# Reshaping a minibinder for a DUF309 protein

The starting design is a 73-residue, three-helix minibinder set against a largely helical site on a DUF309 domain-containing protein from Chryseomicrobium.

Target: MHLAKRPEFREFLYNFYVTKDYFECHEVLEDLWKEIAPRDKQHLVVGFVLLSTGLYHWRRENFAGAKRSLEKAQTLFVMNQQELEKLLNFTKLVEDVELRISLIEELKAYQPMTFQFHEQELTDYVATFPQSSVVEDSIVNRHLLRDRSEVVEARLKALAKRNKH

Starting binder: MTEEEAIEKLLKIYELFTSGEMSAEEAKKLIKKVYRAALKEYRKTGGKPGGISEELLHVIRDLIKELFFELIQ

The binder's helix 1 lies along target residues Glu153 to Asn163, while helix 2 faces the target's charged Glu27, Glu30 and Lys34. Helix 3 makes the broadest contact, reaching from target Leu159 past Phe23 to Trp33.

Nothing here is measured in a lab: the structures are predicted, and each effect is judged by computation. Each mutant is built on and compared with the incumbent, the best design so far. Swaps always concern the binder.

## Lysine 28 to alanine, valine 59 to threonine

Problem: Lys28 on helix 2 pairs with target Glu30, and Val59 on helix 3 rests against target Arg155 and Leu156. What do these swaps do?

Solution: They are predicted to destabilize the complex severely, and no reliable pose emerges. The removed charge, the added hydroxyl or both could be responsible.

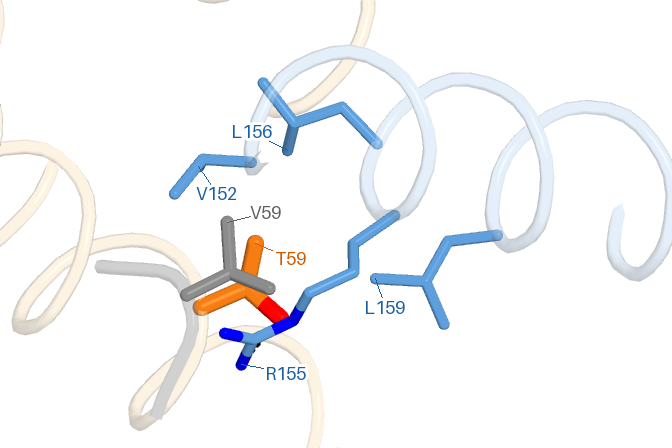
Valine 59 to threonine near target Arg155 and Leu156, with the old side chain gray, the new one orange and target residues blue. Dashes in these pictures mark polar contacts in a single prediction; the text goes by what most predictions agree on, which may be fewer bonds.

## Arginine 61 to phenylalanine, aspartate 62 to glutamate

Problem: On helix 3, Arg61 pairs with target Asp21, while Asp62 bonds to target Tyr56, Arg60 and Arg155. How do a ring and a longer acid fare?

Solution: Binding is predicted to be greatly impaired. Phe61 meets target Phe23, His26 and Tyr56, but Glu62 keeps only Arg155, and binder Lys65 loses its hydrogen bonds. A disturbed polar network is a plausible cause.

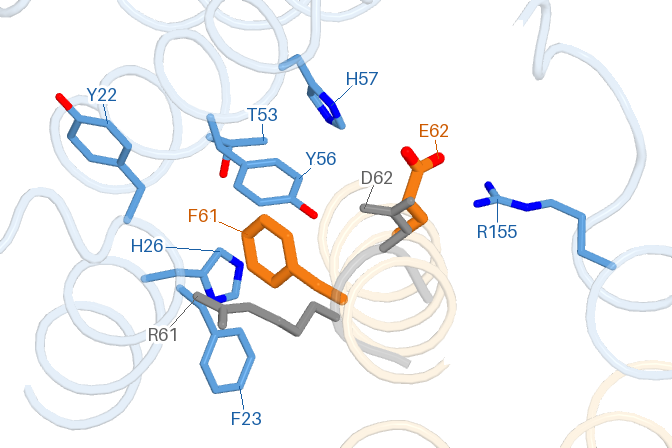
Arginine 61 to phenylalanine and aspartate 62 to glutamate, near target Phe23, Tyr56 and Arg155.

## Lysine 28 to glutamate, phenylalanine 69 to tryptophan

Problem: Lys28 attracts target Glu30 but repels Lys34; Phe69 on helix 3 touches target Leu50, Arg68 and Lys72. What follows a charge reversal and a larger ring?

Solution: The pair is predicted to improve binding, and this mutant becomes the incumbent. Glu28 pairs with target Lys34, though it sits near Glu30, and Trp69 keeps the old ring's partners. Either swap could supply the gain.

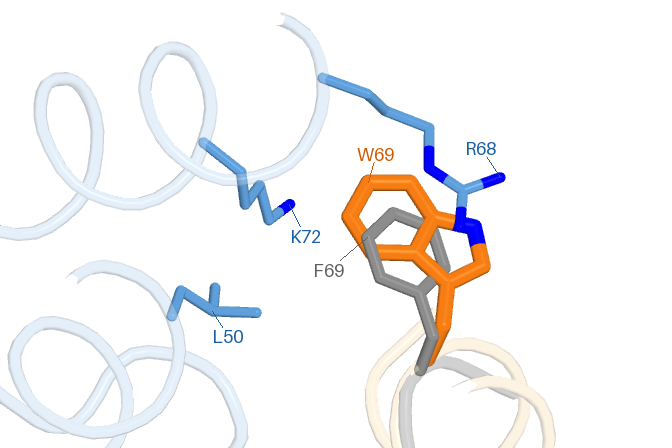
Phenylalanine 69 to tryptophan beside target Leu50, Arg68 and Lys72.

## Lysine 65 to arginine

Problem: Lys65, midway along helix 3, lies against target Phe23 and Tyr56 and hydrogen-bonds to His26 and Thr53. Does the choice of base matter?

Solution: The swap is predicted to be harmless, and the incumbent stays. Arg65 keeps the aromatic neighbours without the hydrogen bonds, suggesting those bonds are dispensable.

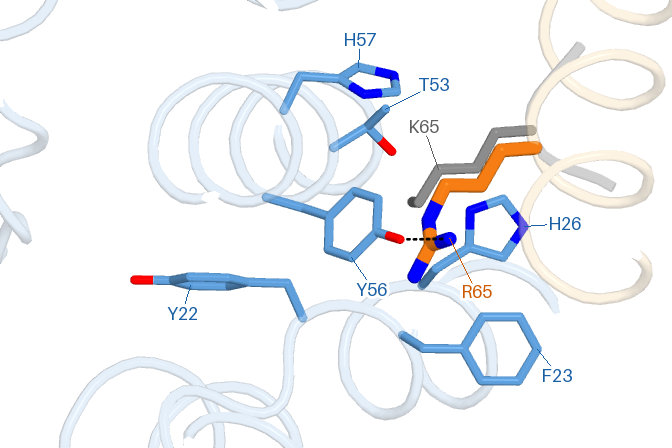
Lysine 65 to arginine among target Phe23, His26, Thr53 and Tyr56.

## Leucine 63 to glycine, isoleucine 72 to valine

Problem: Leu63 touches target Val152, and Ile72 meets target Val46 and Leu50. What comes of trimming both helix 3 residues?

Solution: Trimming is predicted to impair binding. Gly63 hardly reaches its partner, and Val72 trades target Leu50 for Trp33. Thinner hydrophobic packing, or glycine's tendency to loosen helices, may explain this.

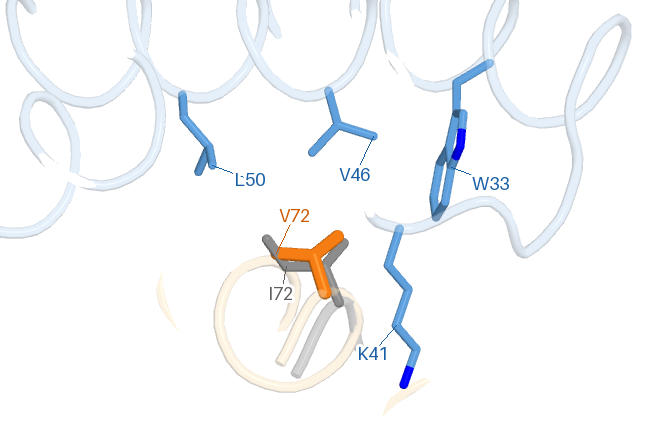
Isoleucine 72 to valine near target Trp33, Val46 and Leu50.

## Leucine 57 to alanine, arginine 61 to isoleucine

Problem: Both helix 3 residues contact target Ile139, and Arg61 also meets target Phe23 and Tyr56. How do smaller side chains compare?

Solution: Predicted binding is about unchanged, so neither swap is kept. Ala57 still reaches target Ile139, and Ile61 covers target Phe23, Tyr56 and Val140. Packing may matter more than charge here.

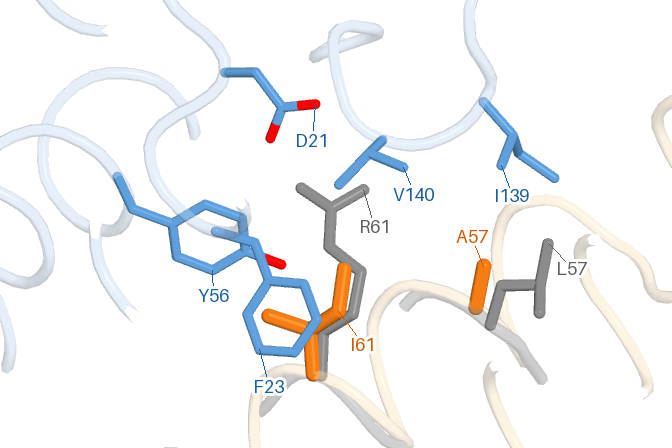
Arginine 61 to isoleucine and leucine 57 to alanine, near target Phe23, Tyr56 and Ile139.

## Isoleucine 72 to tryptophan

Problem: Ile72 sits against target Val46 and Leu50. What does a much bulkier hydrophobic residue do?

Solution: It is predicted to be very harmful. The binder shifts, placing Trp72 against target Thr53, Tyr56 and His57. The original niche probably cannot hold the double ring.

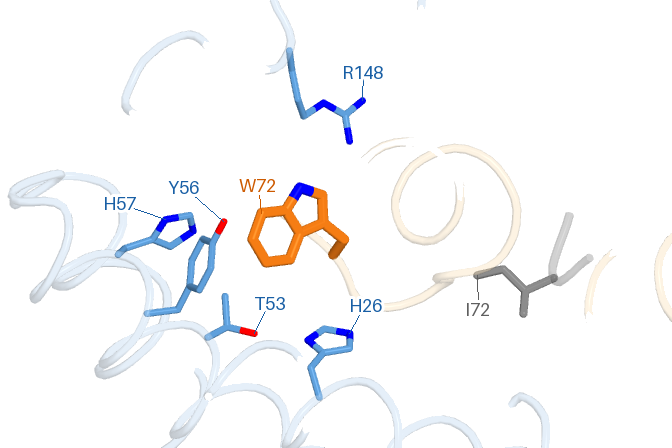
Isoleucine 72 to tryptophan near target Thr53, Tyr56 and His57, with the old binder laid onto the new pose.

## Tyrosine 14 to phenylalanine, leucine 71 to glycine

Problem: Tyr14 on helix 1 touches target Glu153. Leu71, late in helix 3, leans on target Trp33 and bonds through its backbone to target Lys41. What if both shrink?

Solution: The mutant is predicted to destabilize the complex sharply and cannot be placed with confidence. Losing leucine's whole side chain seems costlier than losing a hydroxyl, but neither swap is tested alone.

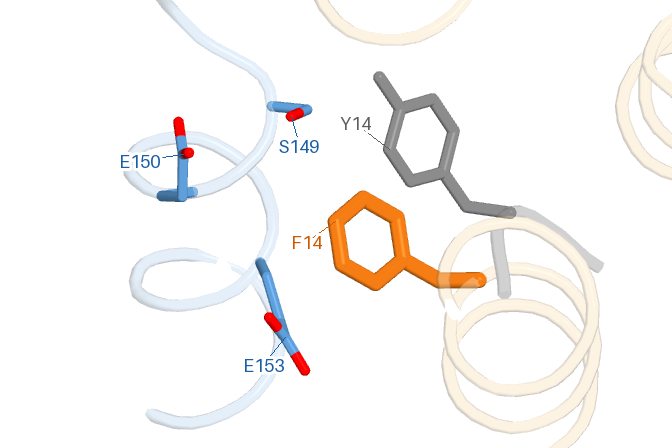
Tyrosine 14 to phenylalanine beside target Ser149, Glu150 and Glu153.

## Tyrosine 35 to tryptophan, aspartate 62 to glutamate

Problem: Tyr35 on helix 2 covers target Phe23, and Asp62 bonds to target Tyr56, Arg60 and Arg155. What if both grow?

Solution: The swaps are predicted to impair binding greatly, leaving the pose uncertain. Both mutants containing Glu62 fare badly, which casts suspicion on the longer acid without isolating it.

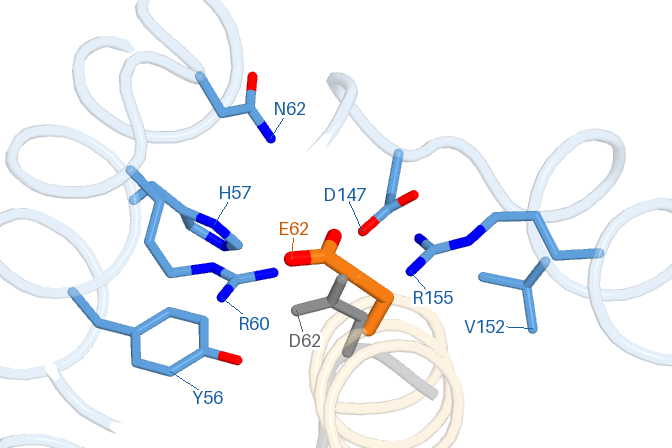
Aspartate 62 to glutamate near target Tyr56, Arg60 and Arg155, with the mutant laid onto the earlier pose.

## Leucine 39 to arginine, leucine 71 to tryptophan

Problem: Leu39 on helix 2 only grazes target Ile139, while Leu71 rests on target Trp33. How does replacing these leucines turn out?

Solution: This mutant is predicted to stabilize the complex and takes over as incumbent. Trp71 keeps leucine's contacts and adds target Lys34, which loses its salt bridge to binder Glu28. Arg39 finds no lasting partner, so broader packing is a possible explanation, though the credit cannot be divided.

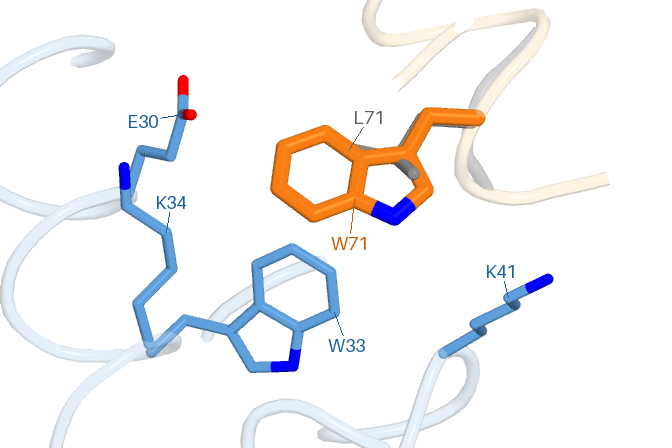
Leucine 71 to tryptophan beside target Trp33, Lys34 and Lys41.

## Glutamate 4 to isoleucine

Problem: Glu4, early in helix 1, brushes target Asn163. Does a hydrophobic replacement change anything?

Solution: The predicted effect is neutral, and the incumbent stands. Ile4 contacts target Ala160 and Asn163, but this edge probably contributes little.

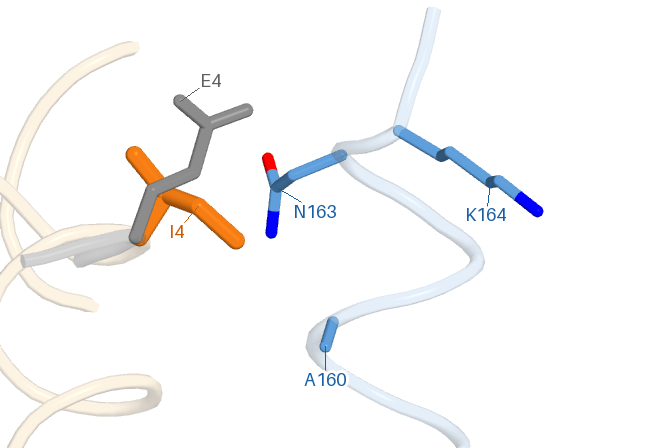
Glutamate 4 to isoleucine near target Ala160 and Asn163.

## Tyrosine 35 to glutamate, glutamate 55 to asparagine

Problem: Tyr35 touches target Phe23; Glu55 on helix 3 lies on target Leu159 and pairs with Arg162. What happens when one position gains a charge and the other loses it?

Solution: The combination is predicted to be highly harmful, with no dependable pose. Removing an aromatic contact, a salt bridge or both may be why.

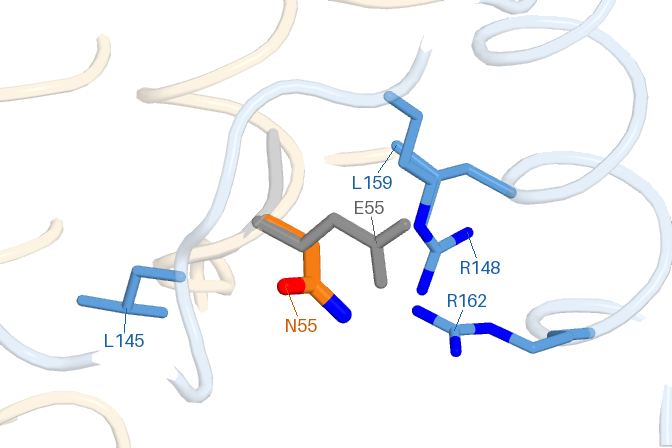
Glutamate 55 to asparagine near target Leu159 and Arg162, with the mutant laid onto the earlier pose.

## Valine 59 to isoleucine

Problem: Val59 nestles against target Arg155 and Leu156. What does one more carbon do?

Solution: It is predicted to be harmless, and the incumbent keeps valine. Ile59 has the same partners, so either branched hydrophobic residue apparently fits.

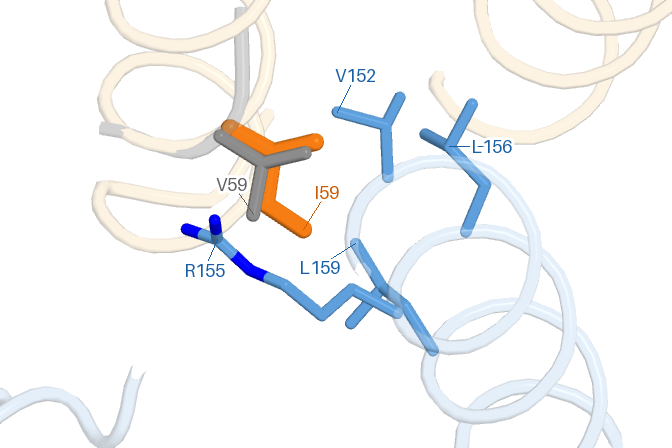
Valine 59 to isoleucine beside target Arg155 and Leu156.

## Glutamate 3 to aspartate

Problem: Glu3 on helix 1 hydrogen-bonds to target Asn163. Does the acid's length matter?

Solution: Predicted binding hardly moves, and the swap is set aside. Asp3 makes no consistent target contact, suggesting this peripheral bond is optional.

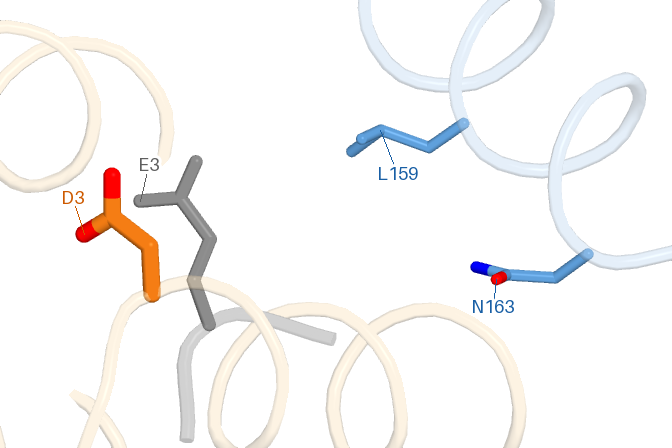
Glutamate 3 to aspartate near target Leu159 and Asn163.

## Glutamate 28 to arginine, lysine 32 to glycine

Problem: Glu28 sits near like-charged target Glu30, while Lys32 pairs with target Glu27 and Glu30. What if the positive charge moves one helical turn?

Solution: The move is predicted to destabilize the complex greatly, and no trustworthy pose results. Glycine cannot form lysine's salt bridges and may weaken helix 2, although Arg28 could also contribute.

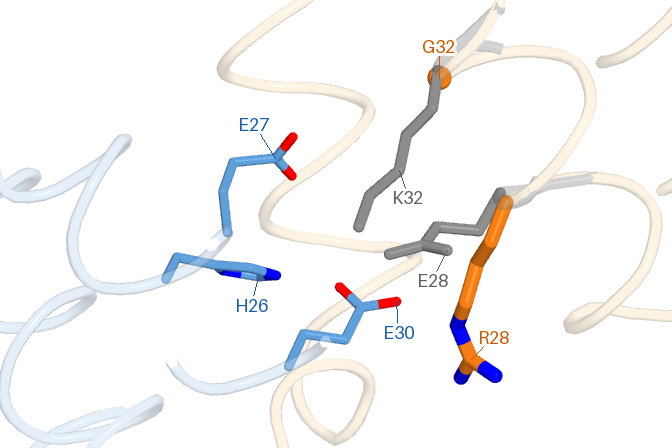
Lysine 32 to glycine and glutamate 28 to arginine near target Glu27 and Glu30, with the mutant laid onto the earlier pose.

## Glutamate 28 to leucine

Problem: Glu28 still faces target Glu30. How does an uncharged residue fare there?

Solution: Leucine is predicted to impair binding severely. It scarcely reaches target Glu30, and binder Lys65 loses its hydrogen bond to target Thr53. These small contact changes do not explain so large a loss.

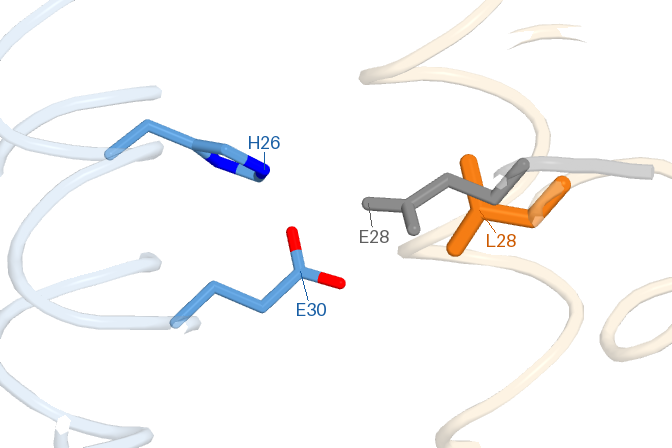
Glutamate 28 to leucine near target His26 and Glu30.

## Leucine 56 to lysine, lysine 65 to arginine

Problem: Leu56 on helix 3 meets target Leu159, and Lys65 sits among target Phe23, His26, Thr53 and Tyr56. What do these basic replacements do?

Solution: Together they are predicted to be very harmful, and the binder's placement becomes uncertain. Since Arg65 alone is tolerated in an earlier incumbent, the likelier cause is Lys56 bringing charge into a hydrophobic contact.

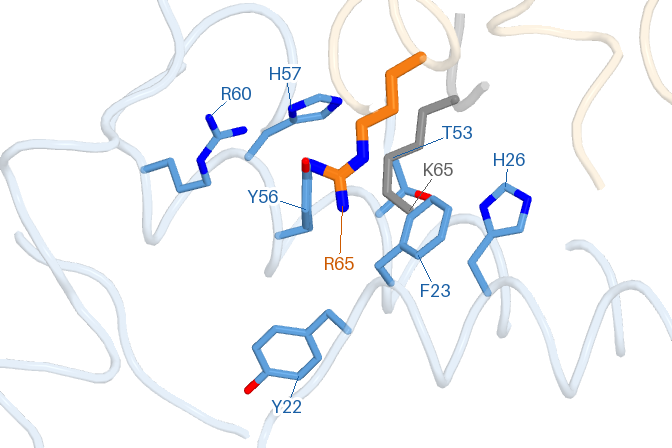
Lysine 65 to arginine near target Phe23, His26 and Tyr56, with the mutant laid onto the earlier pose.

## Lysine 65 to tyrosine

Problem: Lys65 runs past target Phe23 and Tyr56 to bond with His26 and Thr53. How does an aromatic ring compare?

Solution: The swap is predicted to be helpful, giving a new incumbent. Tyr65 contacts target Phe23, His26, Thr53, Tyr56 and His57, and hydrogen-bonds to the Phe23 backbone. The ring probably fills this aromatic pocket better, outweighing binder Asp62's lost bonds to target Tyr56 and Arg60.

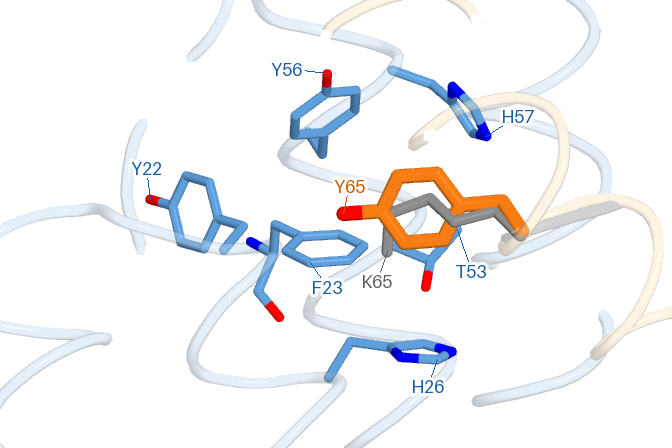
Lysine 65 to tyrosine among target Phe23, His26, Thr53, Tyr56 and His57.

## Isoleucine 7 to lysine, tyrosine 65 to phenylalanine

Problem: Ile7 on helix 1 touches target Leu156, Leu159 and Ala160, while Tyr65 bonds to the target's Phe23 backbone. What comes of adding a charge and removing a hydroxyl?

Solution: The pair is predicted to be harmless, and the incumbent remains. Lys7 only skims the target, and helix 1 loses other contacts too. Phe65 keeps tyrosine's packing partners, suggesting the ring matters more than the hydroxyl.

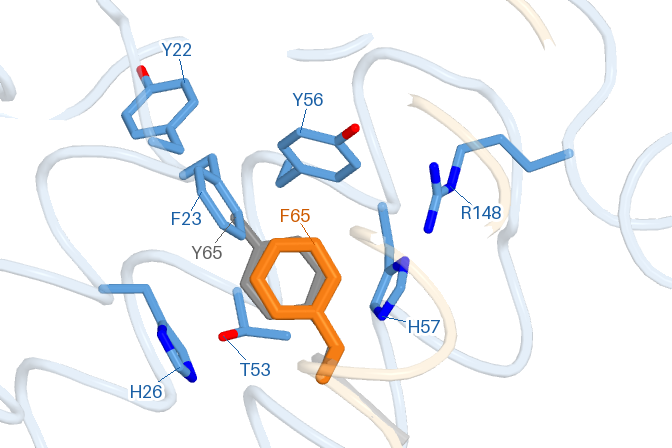
Tyrosine 65 to phenylalanine among target Phe23, His26, Tyr56 and His57.

## What this target wants

The best design carries lysine 28 to glutamate, leucine 39 to arginine, lysine 65 to tyrosine, phenylalanine 69 to tryptophan and leucine 71 to tryptophan. Together these are predicted to improve binding greatly over the start, with a confidently modelled interface.

Final binder: MTEEEAIEKLLKIYELFTSGEMSAEEAEKLIKKVYRAARKEYRKTGGKPGGISEELLHVIRDLIYELFWEWIQ

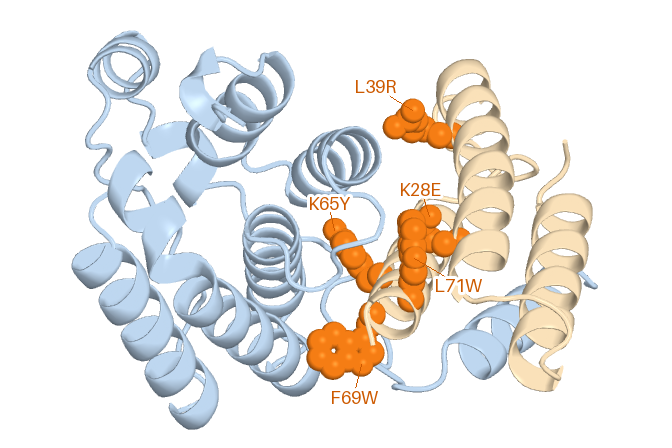
The final complex, with the target pale blue, the binder pale orange and side chains that differ from the start as orange spheres.

The predictions favor an aromatic-rich helix 3: a ring at binder position 65 between target Phe23 and Tyr56, with Phe68 retained against target Trp33 and Val46. Tryptophans at 69 and 71 also appear suitable, though each arrives with another swap.

Around that core, they favor aliphatic binder residues at 56, 59, 63 and 72, along with Tyr35 and salt bridges from Lys32, Glu55 and Asp62. Most of this evidence comes from paired swaps. Binder positions 3, 4, 7 and 57 look more forgiving.

The predictions argue most directly against tryptophan at 72 and leucine at 28. Less directly, they disfavor glycine at 32, 63 or 71, a charge at 56 and a longer acid at 62.